The target is a transcriptional regulator from Vibrionaceae.

Target sequence: MTLDTWLVSISNWYEAKQYDQIETLETLLYSAPNSVWGPALTDDQSKAIACWLDGCLRVFEHTKYHNTKKAYQTLQYASAKLEVAAFNSAADIDIKDWCLKRLQHLTVLSLEFCNQQQDQSTWNKKAHSLIEMHVKLMASLSWNESLNSSNTPNLMSPH

Starting binder: DDDDVDDFIILGLYYAKDPDLLREFLEALKNIPPRYARLIVGSPNFSKLSPEIKEAIRARARRS

Backbone model:
């Protein structure tokens, strides 16, 4: 699927206003073309990554009380994609910065989700693993001066 | 911009709960950009961090 075709498909999902059709959204998210995460920064790429992340968060919100396994897996899927993009040396620096900031946010969201679960024996292990992985990520980052968001005025926010 | 600083501070609270993770985090803080460290020090939520983490961030913020 090309980036243009994918953007039309996800836009149609939002325009249909059938938000209970979560399985259709999931299919779109997991079939998104690789150019969504760079390496090139384009207007369409910027729209696509924001729509993709918003879609992941909608799946999470829809499932978080009724299917905690899927809710957590969706956050982990999104985090894995953002991590790969943030560490892709060929990717535009603004994409890497955007992905890193969102990855940190998803880690917070994942930790909060784990702490809200009643089966703390299972979910506490997941929470500890998240913290451990993020500390290792921090240790291996090549930091840059553009981590100040005031230096990237054209980055989209998800809706 | 303020949202990513707040997320960083929240993660710092989790690192402080485990001595081995705290040690790794303090080491990683030596490499963050001084500009980013200054943004963290300026956050209303900075005071929530443990004394060790606050001093490490302040030390980084003082670098040019």
């Amino acid at each position: 699927m090309t980036l243009d075709t994918w953007l039309v498909s996800i836009s149609n999902w939002y325009e249909a206003k059938q938000y209970d059709q979560i399985e259709t959204l999931e299919t779109l998210l997991y079939s998104a073309p690789n150019s969504v995460w760079g390496p090139a920064l384009t207007d369409d790429q910027s729209k696509a990554i924001a729509c993709w992340l918003d879609g992941c968060l909608r799946v999470f919100e829809h499932t978080k009380y009724h299917n905690t396994k899927k809710a957590y897996q969706t956050l982990q899927y999104a985090s894995a994609k953002l991590e790969v993009a943030a560490f892709n040396s060929a990717a535009d620096i603004d994409i890497k910065d955007w992905c890193l900031k969102r990855l940190q946010h998803l880690t917070v969201l994942s930790l909060e989700f784990c702490n809200q679960q009643q089966d703390q024996s299972t979910w506490n292990k997941k929470a500890h693993s998240l913290i451990e992985m993020h500390v290792k990520l921090m240790a291996s980052l090549s930091w840059n001066e553009s981590l100040n968001s005031s230096n990237t005025p054209n980055l989209m926010s998800p809706h | 911009d303020d949202d990513d600083v707040d997320d960083f501070i929240i993660l710092g609270l989790y690192y402080a709960k485990d001595p081995d993770l705290l040690r790794e985090f303090l080491e990683a803080l030596k490499n963050i950009p001084p500009r980013y460290a200054r943004l963290i020090v300026g956050s209303p939520n900075f005071s929530k961090l443990s004394p060790e983490i606050k001093e490490a961030i302040r030390a980084r913020a003082r670098r040019s």

Every structure and every effect on binding described here comes from computation rather than experiment.

## Variant 1

Once the binder carries aspartate 7 to leucine, isoleucine 32 to arginine and proline 33 to threonine, predicted affinity is far lower. In the starting design, our first reference, Asp7 hydrogen-bonds to target His105 and lies against target Val108, while Ile32 and Pro33 rest on target Trp143. Leucine cannot make that hydrogen bond, which may matter, but the variant has no reliable pose to inspect.

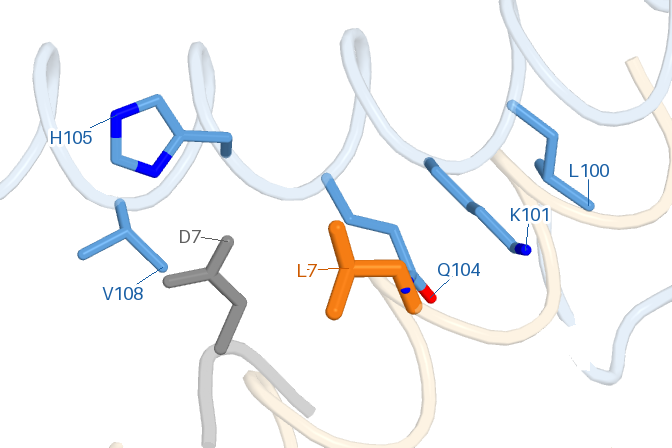
Aspartate 7 to leucine, overlaid on the reference pose, with the old side chain gray, the new one orange, and target residues including His105 and Val108 blue. The close-ups each come from a single predicted structure, whose polar contacts are dashed; the text counts only contacts that most of the models share.

## Variant 2

Against the target, the variant with aspartate 7 to tyrosine, proline 33 to methionine and arginine 35 to asparagine is predicted to perform far worse than the reference. Binder Arg35 only grazes target Glu145 and Asn151, so the swaps at 7 and 33 are likelier suspects. The new contacts are too uncertain to say more.

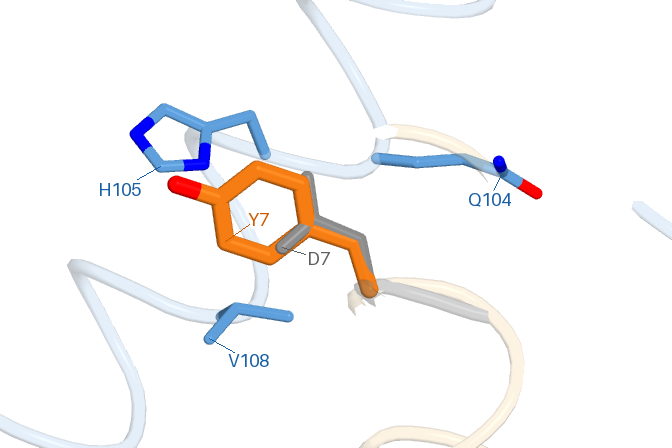
Aspartate 7 to tyrosine, overlaid on the reference pose beside target Gln104, His105 and Val108.

## Variant 3

With aspartate 1 to methionine, proline 33 to isoleucine and arginine 35 to phenylalanine, modelled binding deteriorates. Binder Asp1 and Arg35 hardly reach the target, whereas Pro33 leans on target Trp143. Losing proline may loosen that loop, though the variant cannot be placed well enough to check.

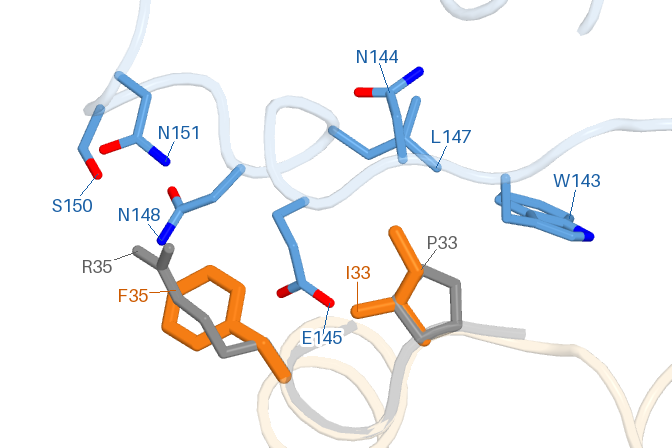
Proline 33 to isoleucine and arginine 35 to phenylalanine, overlaid near target Trp143, Glu145 and Asn151.

## Variant 4

After aspartate 7 to tyrosine, tyrosine 15 to arginine and alanine 28 to serine, the computed grip on the target is far looser than before. Binder Tyr15 covers target Ile131 and Val135 and hydrogen-bonds to His134, while Ala28 just reaches target Met138 and Ala139. A charged arginine probably suits this greasy patch poorly, but Asp7 is also gone and the pose is unresolved.

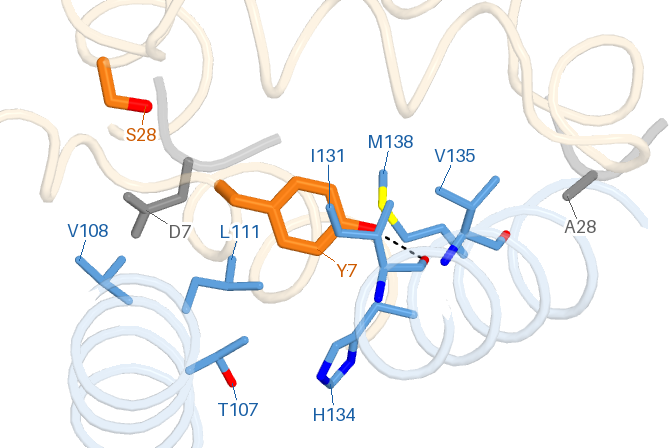
Aspartate 7 to tyrosine and alanine 28 to serine, with target Val108, Ile131, His134 and Met138.

## Variant 5

The variant with aspartate 4 to glutamine, tyrosine 15 to histidine and leucine 21 to histidine is expected to bind far less tightly than the reference. Binder Asp4 sits against target Lys101, and Leu21 against target His128, Ile131 and Glu132. No dependable pose emerges, but removing an acid beside lysine and surrounding target Ile131 with polar rings could both be costly.

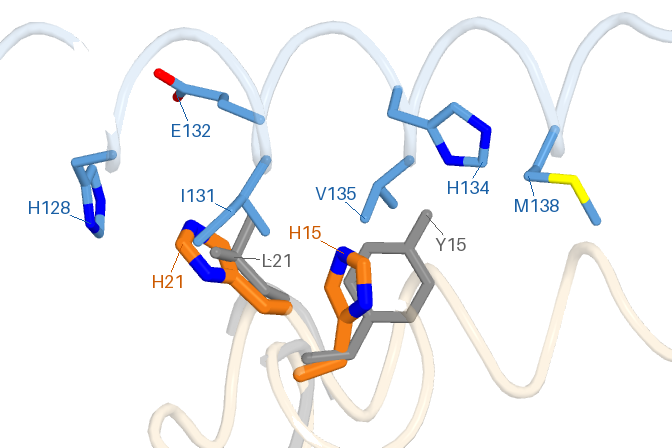
Leucine 21 and tyrosine 15 to histidine, overlaid near target His128, Ile131 and Val135.

## Variant 6

The bottom line on leucine 11 to tyrosine, tyrosine 14 to phenylalanine and leucine 21 to isoleucine is much poorer predicted binding. Binder Leu11 nestles among target Gln104, Thr107, Val108 and His134, where tyrosine may be too large. Phenylalanine also lacks the hydroxyl of Tyr14, which hydrogen-bonds to target Asn115. With no trustworthy pose, both explanations remain guesses, and the starting design stays the reference.

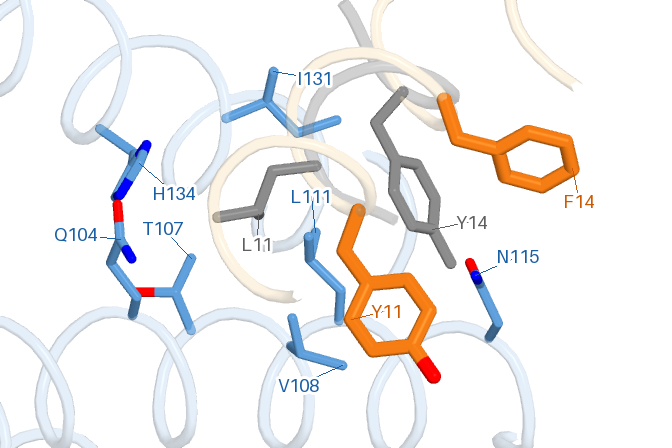
Leucine 11 to tyrosine and tyrosine 14 to phenylalanine, overlaid near target Val108, Leu111, Asn115 and His134.

## Variant 7

Once aspartate 4 to glutamate, alanine 28 to valine and tyrosine 36 to lysine are in the sequence, predicted affinity is far higher. All three swaps carry forward into the new reference.

The longer Glu4 forms a salt bridge with target Lys101 and a backbone hydrogen bond to target Gln104. Val28 settles onto target Met138 and Ala139, which alanine only brushes. Lys36 gives up the tyrosine's contact with target Trp143. The pose shifts too: binder Tyr15 hydrogen-bonds to the backbone of target Val135 and Phe25 meets that same valine, while Pro33 leaves target Trp143 and Leu11 leaves target Thr107. A better fit on the target's helices seems to outweigh the loosening at Trp143, though no single swap can claim the gain.

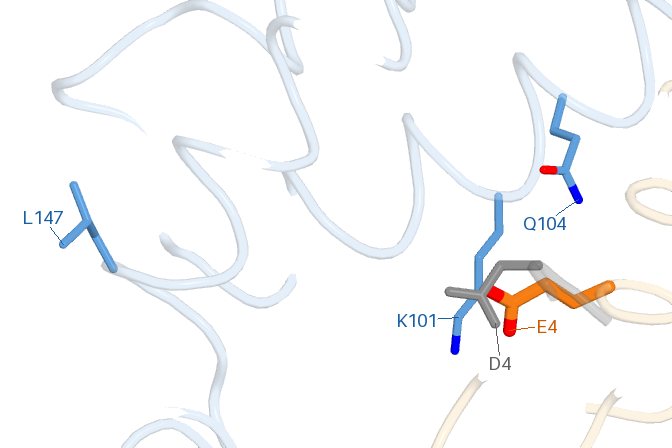
Aspartate 4 to glutamate, with target Lys101, Gln104 and Leu147.

## Variant 8

Against the target, the variant with aspartate 7 to tryptophan, asparagine 31 to tryptophan and serine 64 to tyrosine is computed to perform far worse than the reference. Binder Asn31 and Ser64 make little or no contact, while Asp7 now touches target Gln104 as well as His105 and Val108. A bulky ring at 7 is the natural suspect, although the variant's placement is uncertain.

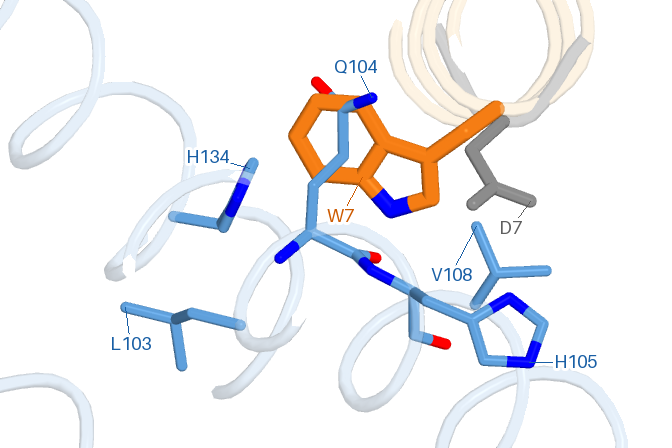
Aspartate 7 to tryptophan, overlaid on the reference pose beside target Gln104, His105 and Val108.

## Variant 9

For tyrosine 14 to isoleucine with aspartate 18 to glutamine, predicted binding deteriorates sharply. Binder Tyr14 spans target Leu111 and Ile131 and hydrogen-bonds to Asn115, but isoleucine keeps only Ile131. Neighbouring Tyr15 also loses its bond to the target backbone. Since Gln18 preserves the aspartate's hydrogen bond to target His128, the shorter reach at 14 is the likelier cause.

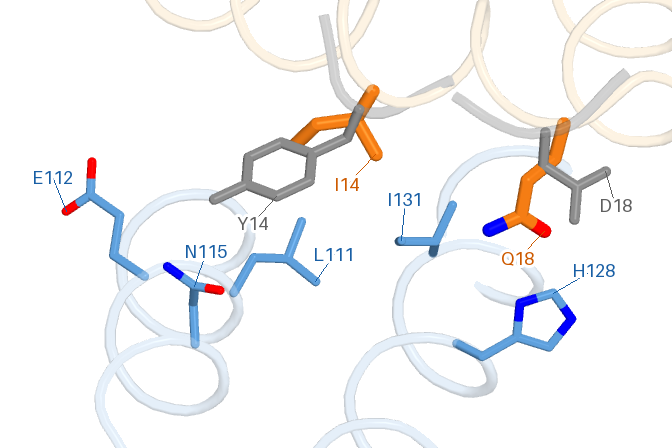
Tyrosine 14 to isoleucine and aspartate 18 to glutamine, with target Leu111, Asn115, His128 and Ile131.

## Variant 10

With aspartate 2 to serine and tyrosine 15 to isoleucine, the modelled grip is tighter than before, and this becomes the reference. Binder position 2 has no lasting contact either way. Ile15 keeps target Ile131 and Val135 but drops Met138 and the backbone hydrogen bond. Binder Tyr14 loses its bond to target Asn115, and Phe25 its contact with target Val135. In exchange, Leu11 gains target Thr107 and His134. Perhaps a smaller residue at 15 lets the first helix seat better, but the contacts alone do not explain the gain.

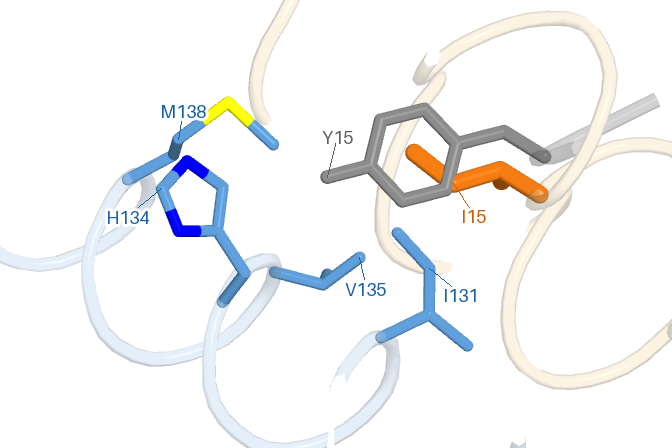
Tyrosine 15 to isoleucine, with target Ile131, His134, Val135 and Met138.

## Variant 11

Swapping leucine 11, tyrosine 14 and aspartate 18 all to glutamate should, by prediction, make binding far weaker than in the reference. Binder Leu11 and Tyr14 cover target Val108 and Leu111, and Asp18 bonds to target His128. The complex cannot be modelled with confidence, but burying carboxylates against those aliphatic side chains would strip away their water with little in return.

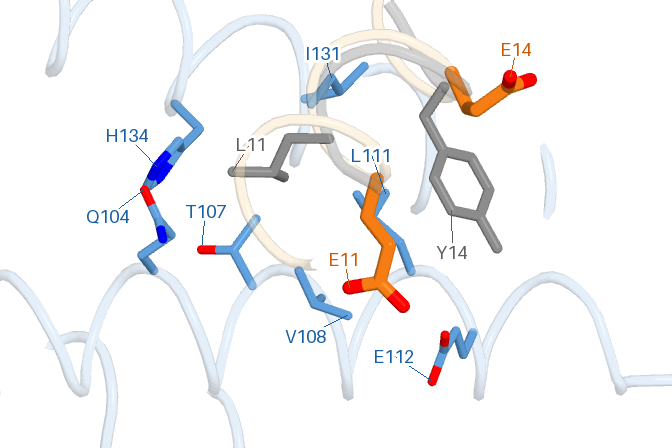
Leucine 11 and tyrosine 14 to glutamate, overlaid near target Val108, Leu111 and Ile131.

## Variant 12

For isoleucine 10 to tyrosine and arginine 35 to valine, the bottom line is predicted binding essentially unaffected, so neither is kept. Binder Ile10 touches only target Val108, and tyrosine extends to Leu111 and Glu112; position 35 stays out of steady contact. Binder Phe8 gains target Gln104 and Tyr14 regains its bond to target Asn115, but Leu11 loses target Thr107 and His134. Gains at the rim appear to cancel losses at the centre.

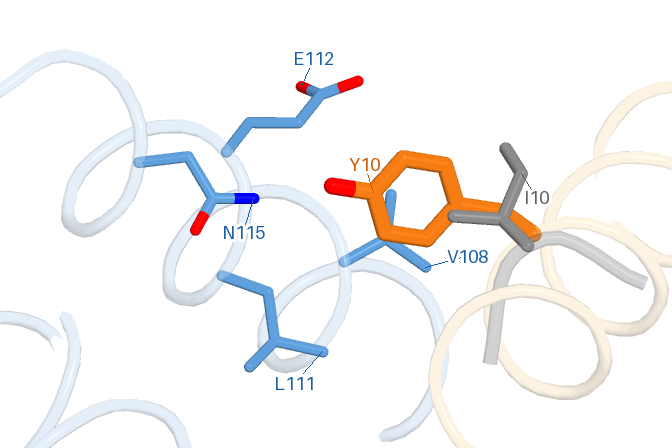
Isoleucine 10 to tyrosine, with target Val108, Leu111, Glu112 and Asn115.

## Variant 13

Once glutamate 24 to lysine and valine 28 to alanine are in place, computed affinity is lower. Binder Glu24 lies on target Val135 and forms a salt bridge with Lys136; lysine loses that pairing and only skims the valine. Ala28 again falls short of target Met138 and Ala139. Either loss could be responsible, and a new contact between binder Tyr14 and target Asn115 does not compensate.

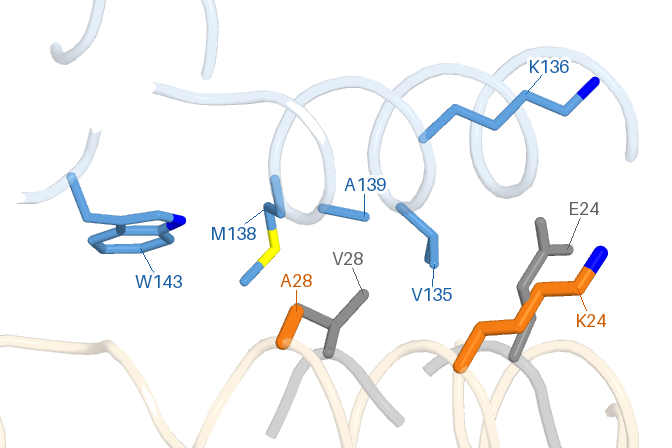
Valine 28 to alanine and glutamate 24 to lysine, with target Val135, Lys136, Met138 and Ala139.

## Variant 14

The variant with aspartate 7 to tyrosine, leucine 11 to histidine and leucine 21 to aspartate is predicted to fare far worse against the target than the reference. Its pose is doubtful, but the old contacts suggest several problems. Binder Asp7's bond to target His105 goes, a polar ring replaces the central leucine, and Asp21 would face the like charge of target Glu132.

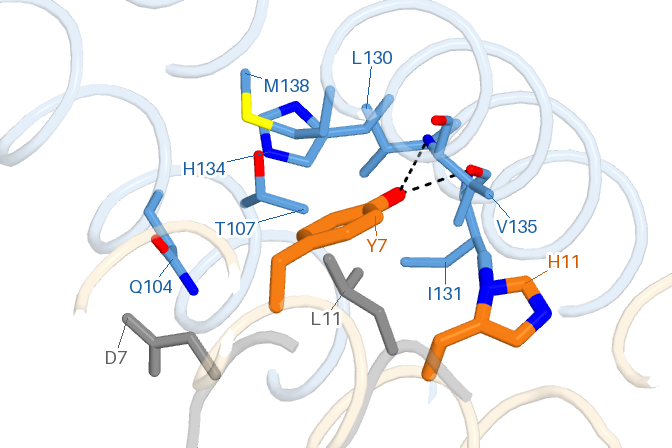
Aspartate 7 to tyrosine and leucine 11 to histidine, with target Gln104, Thr107, Ile131 and His134.

## Variant 15

With leucine 11 to isoleucine, isoleucine 15 to alanine and leucine 21 to isoleucine, predicted binding improves, and all three enter the reference. Ile11 trades target Gln104 for Ile131 while keeping Thr107, Val108 and His134. Ala15 holds target Ile131 but releases Val135. Ile21 adds both of those to the leucine's contacts with target His128 and Glu132.

Elsewhere, binder Phe8, Asp18 and Phe25 come to rest on target Met138, His128 and Val135, respectively. My reading is a joint repacking, in which shrinking position 15 leaves room for its neighbours to close around target Ile131.

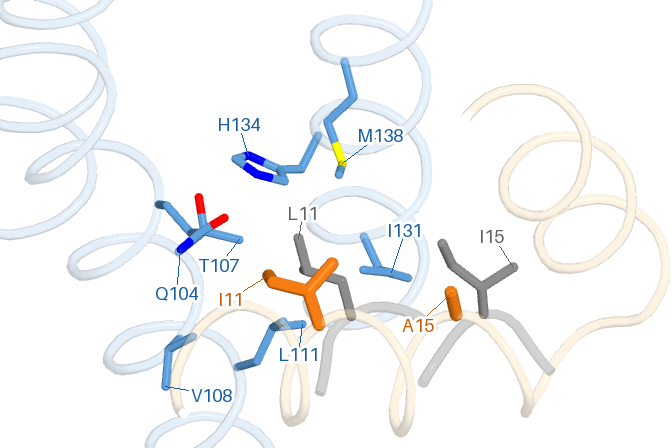
Leucine 11 to isoleucine and isoleucine 15 to alanine, with target Thr107, Val108, Ile131 and His134.

## Variant 16

After phenylalanine 8 to tryptophan, isoleucine 11 to glutamine and aspartate 18 to asparagine, the predicted grip is far looser than before. The swaps enlarge the ring on target Met138, put an amide in the hydrophobic centre and neutralize the partner of target His128. No clear pose separates these effects, but the result matches the other variants with polar residues at binder position 11.

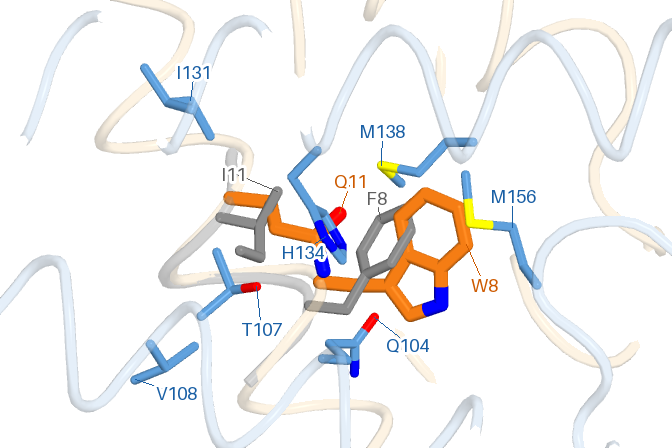
Isoleucine 11 to glutamine and phenylalanine 8 to tryptophan, overlaid near target Val108, Ile131, His134 and Met138.

## Variant 17

The variant with tyrosine 14 to leucine and lysine 36 to serine is expected to bind far less tightly than the reference. Leu14 keeps target Leu111 but loses Ile131, while Ser36 gains only a glancing touch on target Met138 and Ser142. The binder moves, and its Ile11, Ala15 and Glu24 lose their packing against target Thr107, Ile131 and Val135, respectively. Like isoleucine earlier, leucine seems unable to match the tyrosine's span.

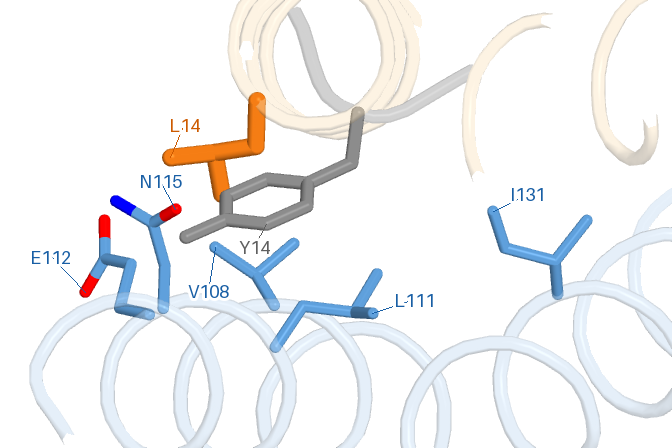
Tyrosine 14 to leucine, with target Leu111, Asn115 and Ile131.

## What the target wants

The best design overall is variant 15, which also carries swaps from variants 7 and 10. Its interface is confidently modelled, and it is predicted to bind far better than the start.

Final binder: DSDEVDDFIIIGLYAAKDPDILREFLEVLKNIPPRKARLIVGSPNFSKLSPEIKEAIRARARRS

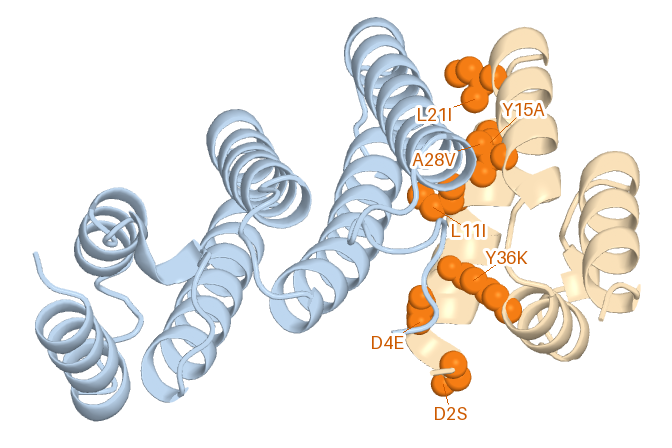
The final complex, with the target pale blue, the binder pale orange and side chains that differ from the start as orange spheres.

The predictions favor two binder helices covering the hydrophobic surface formed by target Val108, Leu111, Ile131, Val135 and Met138. Because every variant combines swaps, the preferences at each position are inferences. On the binder's first helix, they point to isoleucine or leucine at 11, tyrosine at 14 and a compact nonpolar residue at 15, flanked by Phe8 and Ile10. On the second, they point to an aliphatic residue at 21 and valine rather than alanine at 28, with Phe25 between them.

Around that core, the predictions favor acidic binder residues: Glu4 by target Lys101, Asp7 by target His105, Asp18 by target His128 and Glu24 by target Lys136. Close packing on target Trp143 appears dispensable. They disfavor leucine or aromatic rings at binder position 7, polar or aromatic residues at 11, any of the tried replacements for Tyr14, histidine or charge at 15 and 21, and a reversed charge at 24.